Mutating an antibody Fv against a DUF4826 family protein

The target was a DUF4826 family protein from Gammaproteobacteria, possibly a single domain of it: MDYGNPEAEERWCNERRDDVCACLQQQGVVHGQVGEWPAWHLAPYVAIWAVESKSNPGRVGWWAISGDLPTDYVSSASIQHPRDAMAAIATRWRDLAERMARGEPTTGISIGESTNWQIMAPLLASRAETLQAWAADPEIWGDL

The starting Fv, numbered sequentially along each chain: VH: EVQLEQSGAELMKPGASVKISCKATGYTSTSMLIEWIKQRPGHSLEWIGEISLRYDYTYYNEKVKGKVTFTADASSNTAYMQLSSLTSEDSAVYYCARDELLPLYWGQGTTLTVSS VL: DIELTQSPATLSVTPGDSVSLSCRASQSVSSFLHWYQQKSHESPRLLIKYVSTLESGIPSRFSGSGSGTDFTLSINSVETEDFGVYFCQQSRSRRRTFGGGTKLDIK

All structures and mutation effects described here were computed, and none was measured.

1. Heavy-chain S29F + light-chain S91A made the modelled interaction stronger than in the starting design. In CDR-H1, S29 had made no steady contact, whereas F29 packed against target P70, M120, L123 and L124. The pose shifted, and heavy-chain Y27 also reached target M120. Light-chain position 91 made no steady contact before or after. Covering a nonpolar patch with an aromatic ring probably explained the gain, although the mutations were not separated. Both entered the running best.

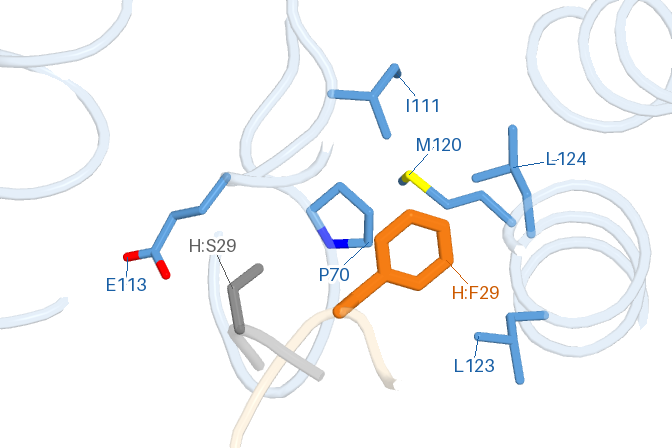
Heavy-chain S29F with target P70, M120, L123 and L124; in the close-ups, old side chains are gray, new ones orange and target residues blue. The close-ups each come from a single predicted structure, whose polar contacts are dashed; the text follows the consensus of the predictions, so the two can differ.

2. With heavy-chain L101N + light-chain R92H, the modelled interaction became much weaker. L101, in CDR-H3, had packed against target Y45, D68, L69, R127, T130 and W134. The polar asparagine hydrogen-bonded to R127 but lost D68, L69 and W134. Light-chain H92 gave up salt bridges to target D137 and E139, and the pose shifted, so lost packing and lost charge pairing may both have mattered.

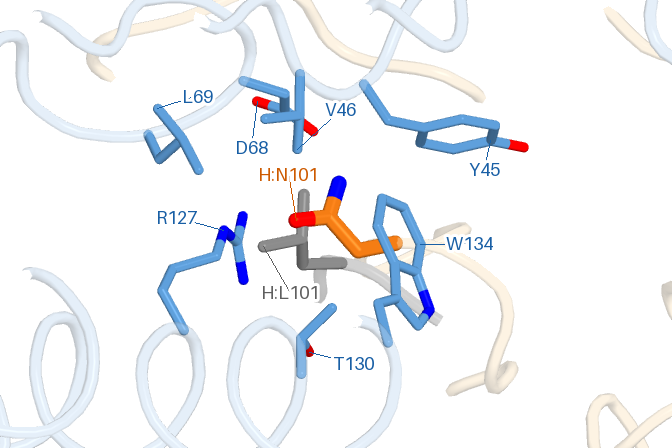
Heavy-chain L101N with target Y45, R127, T130 and W134.

3. Heavy-chain Y27R + D56K + light-chain R94Y weakened the modelled interaction. Y27 had lain against target I119, M120 and L123, but arginine kept only I119. In CDR-H2, D56K replaced an acid paired with target R11 by a like charge that made no steady contact, a plausible cost. Light-chain position 94 only grazed the target in either form.

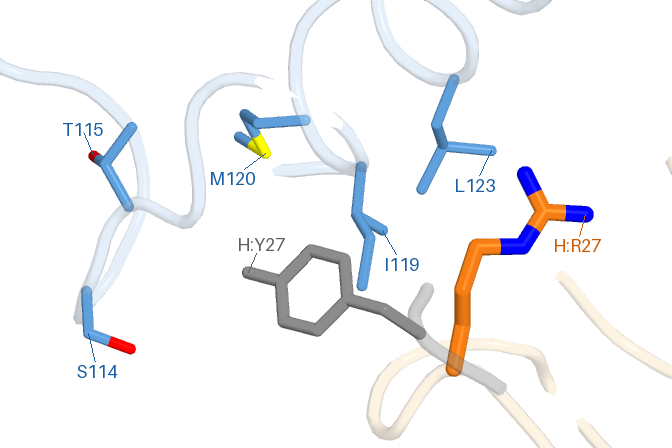
Heavy-chain Y27R with target I119, M120 and L123.

4. The modelled interaction was far weaker after heavy-chain T28V + D56G + light-chain K49R. Glycine removed the salt bridge to target R11, and V28 lost only a glancing contact. In the light-chain framework, R49 kept the salt bridge to target E129 and added a hydrogen bond to S126. Heavy-chain Y27, F29 and Y57 each lost some packing, but no single contact clearly explained so large a drop.

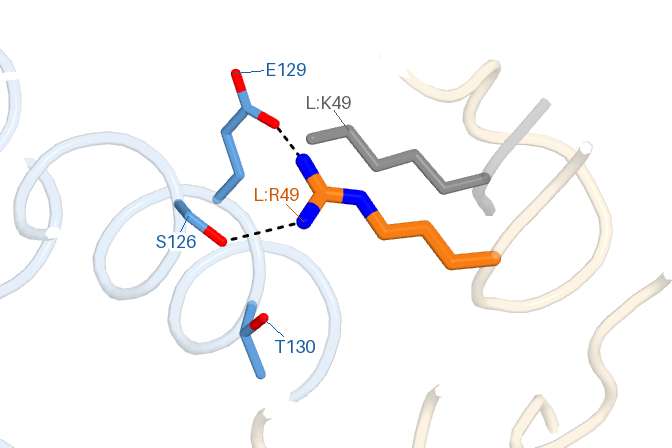
Light-chain K49R with target S126, E129 and T130.

5. Heavy-chain D99K + L102I + light-chain R92Q left the modelled interaction much weaker. In the running best, D99 hydrogen-bonded to target Y45, L102 packed against target Y45, T130 and W134, and R92 paired with target D137 and E139. The mutant could not be placed reliably on the target, so the charge reversal, the branched side chain and the lost arginine all remained suspects.

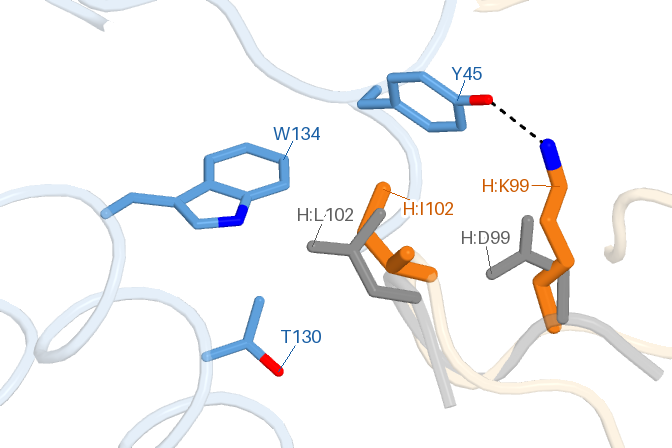
Heavy-chain L102I and D99K with target Y45, T130 and W134.

6. Heavy-chain Y27N + D99N left the modelled interaction essentially unchanged. N99 preserved the hydrogen bond to target Y45, suggesting that this position did not need a negative charge. N27 touched only target I119, while heavy-chain E50 gained a hydrogen bond to target Y45 and L101 reached target V46. Either the tyrosine contributed little or these gains offset its loss. Neither mutation was kept.

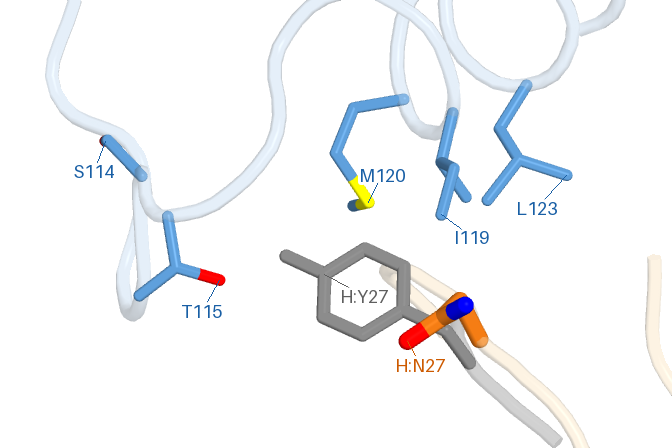
Heavy-chain Y27N with target I119, M120 and L123.

7. Under heavy-chain F29S + D56G, the modelled interaction weakened sharply. Restoring serine vacated the patch formed by target P70, M120, L123 and L124, and glycine again removed the salt bridge to target R11. This agreed with the reading of step 1, but D56G had also accompanied a large drop in step 4, so position 29 could not take all the blame.

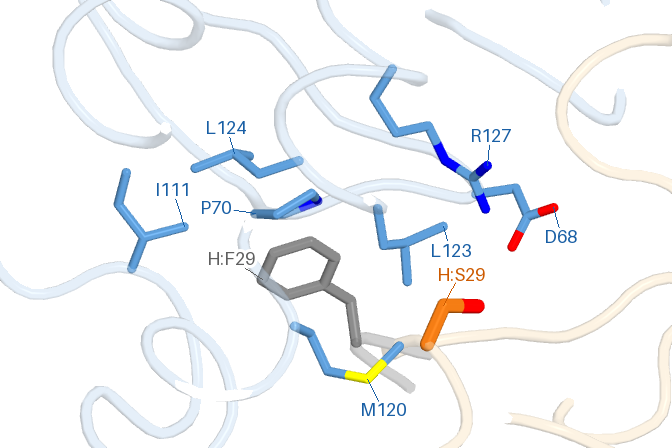
Heavy-chain F29S with target P70, M120, L123 and L124.

8. Heavy-chain S52D + L53I + light-chain T53I strengthened the modelled interaction. In CDR-L2, I53 packed against target E129, which threonine had only brushed; even a charged side chain offers carbon atoms to pack against. In CDR-H2, D52 grazed target P44 and I53 made no steady contact. CDR-H1 also resettled: F29 gained target D68 while losing L124, and heavy-chain T30 gained target R16 and G67. The benefit may therefore have been partly indirect. All three mutations joined the running best.

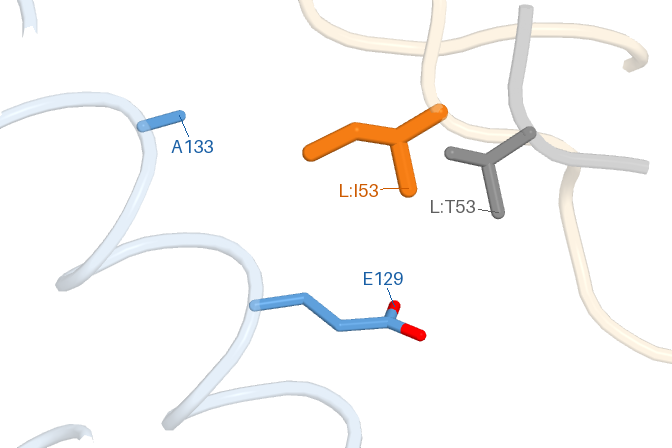
Light-chain T53I with target E129 and A133.

9. A much weaker modelled interaction followed heavy-chain E50M + E100Y + L101D. D101 formed a salt bridge to target R127 and a hydrogen bond to T130 but stopped packing against Y45, D68 and W134. Y100 traded its salt bridge to target R127 for packing, and M50 made no steady contact. As in step 2, new polar bonds at position 101 apparently could not replace leucine's nonpolar surface.

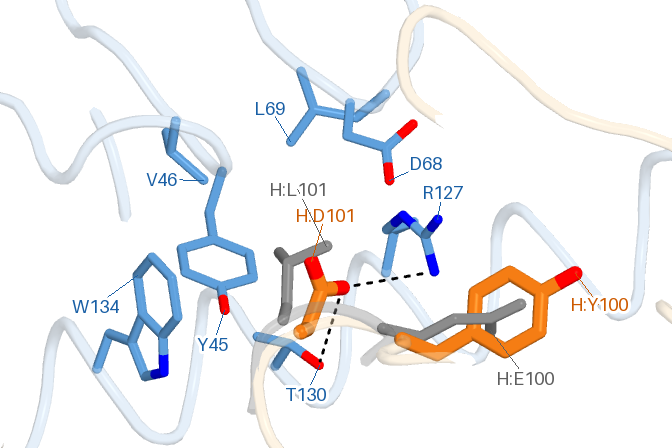
Heavy-chain L101D and E100Y with target Y45, R127, T130 and W134.

10. Heavy-chain F29Q + L33F + D56N gave a weaker modelled interaction. F29 had by now spanned target D68, L69, P70, M120, L123 and R127, of which the polar glutamine retained only D68. The bulkier F33, also in CDR-H1, kept target P44 but lost Y45. D56 had only been skimming target R11 in this running best, so the lost packing seemed the likelier cause.

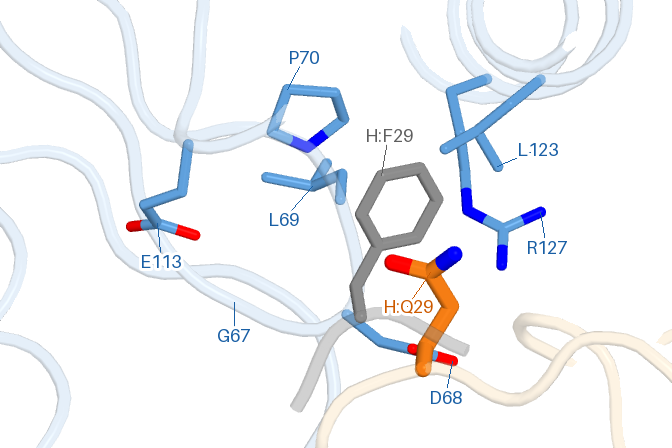
Heavy-chain F29Q with target D68, L69, P70 and L123.

11. The modelled interaction also weakened with heavy-chain Y27F + F29A + D99S. Neither F27 nor A29 made steady contact, and heavy-chain T30 lost its hydrogen bonds to the backbone of target G67 and D68. S99 still hydrogen-bonded to target Y45. That pointed toward CDR-H1, where alanine was probably too small to hold the loop against the target.

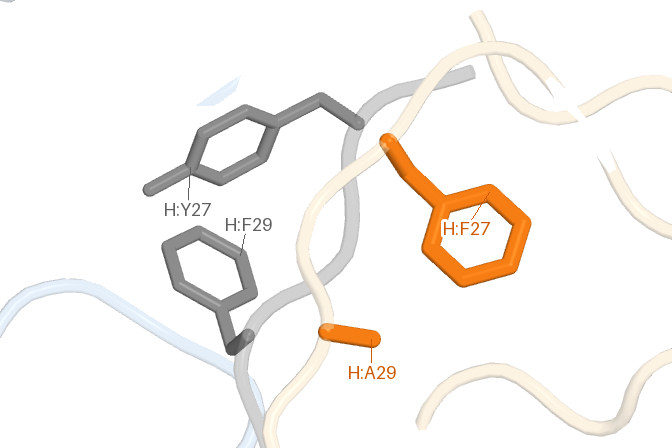
Heavy-chain F29A and Y27F, with the old binder laid onto the new pose and no target residue close enough to draw.

12. Heavy-chain F29K + L102Y + light-chain R96A weakened the modelled interaction greatly. K29 found a salt bridge to target E113 but kept only D68 of the ring's partners. Y102 retained target Y45 and W134 and added M1 and L42, while A96, in CDR-L3, lost the hydrogen bond to target Y45. The new contacts seemingly did not make up for the lost ones.

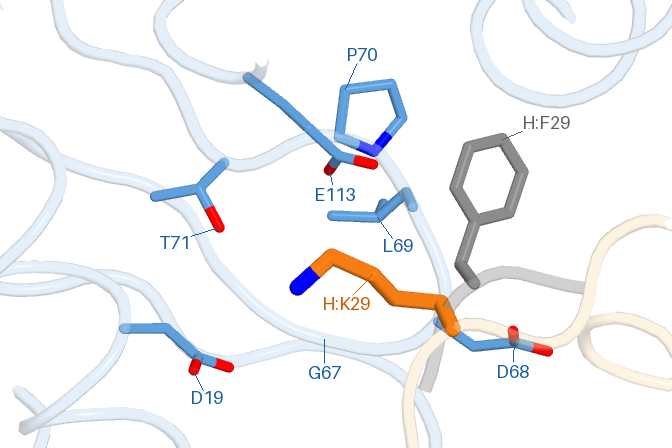
Heavy-chain F29K with target D68, P70 and E113.

13. After heavy-chain Y27R + D99I, the modelled interaction was weaker. R27 kept target L123 and hydrogen-bonded to S114 but lost M120. I99 still packed against target Y45 but had no polar side chain to bond with it. Heavy-chain L101 also lost target W134. Since step 6 had tolerated losing Y27 with the Y45 bond intact, that bond may have mattered here.

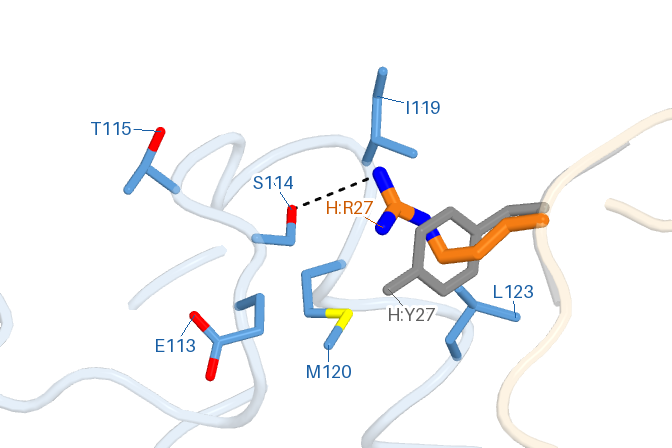
Heavy-chain Y27R with target S114, M120 and L123.

14. Heavy-chain E100V + light-chain F32L + S93N made little difference to the modelled interaction. V100 lost the salt bridge to target R127, but heavy-chain E1 formed one instead, perhaps compensating. In CDR-L1, L32 only grazed target W134 and I140, where phenylalanine had packed, and N93 lost a marginal contact with target M1. The running best stayed as it was.

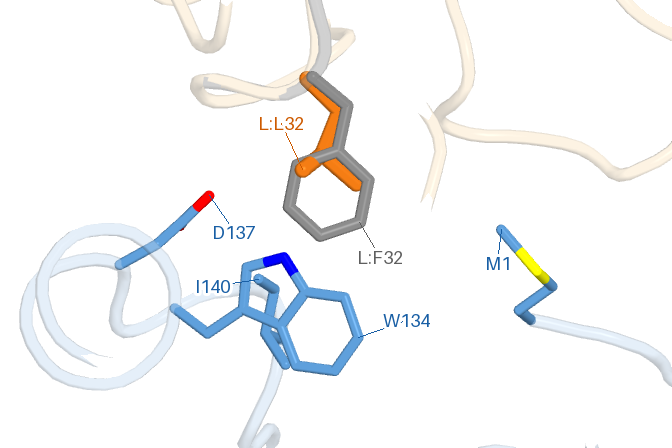
Light-chain F32L with target W134, D137 and I140.

15. With heavy-chain F29L + L101V + light-chain K49M, the modelled interaction came out far weaker. L29 held target P70, M120 and L123 but lost D68, L69 and R127. V101 kept all of leucine's packing partners, though perhaps less snugly. The uncharged M49 lost both the salt bridge to target E129 and the hydrogen bond to S126. Keeping positions 29 and 101 nonpolar was thus not enough in this combination.

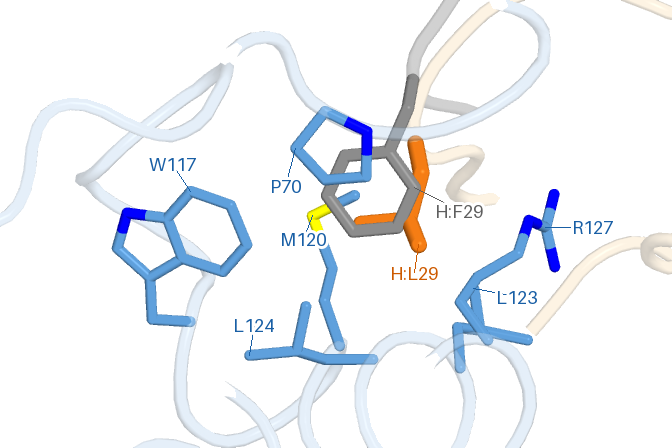
Heavy-chain F29L, with the old binder laid onto the new pose, beside target P70, M120, L123 and R127.

16. Heavy-chain S31T + L33F + light-chain S30A made the modelled interaction weaker. T31 only brushed target D68, against which serine had packed. F33 reached target Y3 but again lost Y45, and heavy-chain L102 lost target W134. In CDR-L1, A30 lacked the hydroxyl that had bonded to target D137. Any of these losses could have contributed.

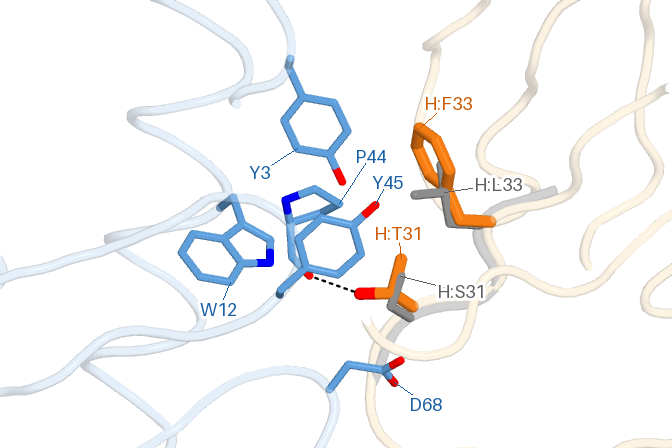
Heavy-chain S31T and L33F with target Y3, P44, Y45 and D68.

The best design overall came from step 8 and carried heavy-chain S29F + S52D + L53I and light-chain S91A + T53I. Its modelled interaction was much stronger than that of the starting design, and its interface was predicted with confidence.

Its sequence was: VH: EVQLEQSGAELMKPGASVKISCKATGYTFTSMLIEWIKQRPGHSLEWIGEIDIRYDYTYYNEKVKGKVTFTADASSNTAYMQLSSLTSEDSAVYYCARDELLPLYWGQGTTLTVSS VL: DIELTQSPATLSVTPGDSVSLSCRASQSVSSFLHWYQQKSHESPRLLIKYVSILESGIPSRFSGSGSGTDFTLSINSVETEDFGVYFCQQARSRRRTFGGGTKLDIK

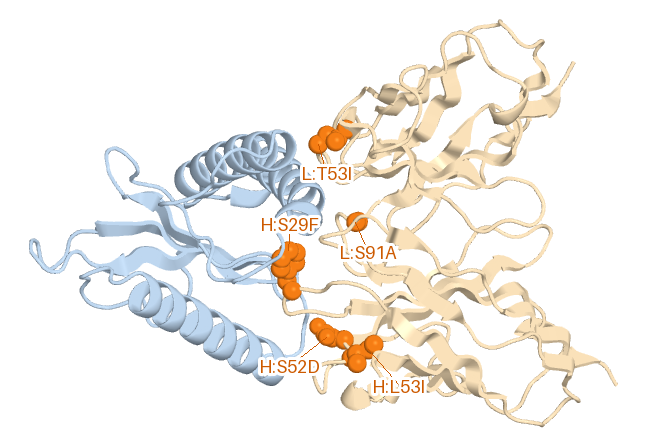
The final complex, with the target pale blue, the binder pale orange and side chains that differ from the start as orange spheres.

The predictions favored two nonpolar anchors, although every mutation was tested in combination. One was a large aromatic side chain, phenylalanine, at heavy-chain position 29, covering target P70, M120 and L123. The other was leucine at heavy-chain positions 101 and 102, against target Y45 and W134. Around target Y45, they also favored heavy-chain L33, a hydrogen-bonding aspartate or asparagine at heavy-chain position 99, and light-chain R96. On the acidic side, they favored light-chain K49 and I53 at target E129, and light-chain S30 and R92 near target D137 and E139. Heavy-chain Y27 and E100 and light-chain F32 appeared more replaceable.

The mutations to avoid, on these predictions, were smaller, polar or charged side chains at heavy-chain positions 29 and 101, phenylalanine at heavy-chain position 33, and removal of the acid at heavy-chain position 56 near target R11.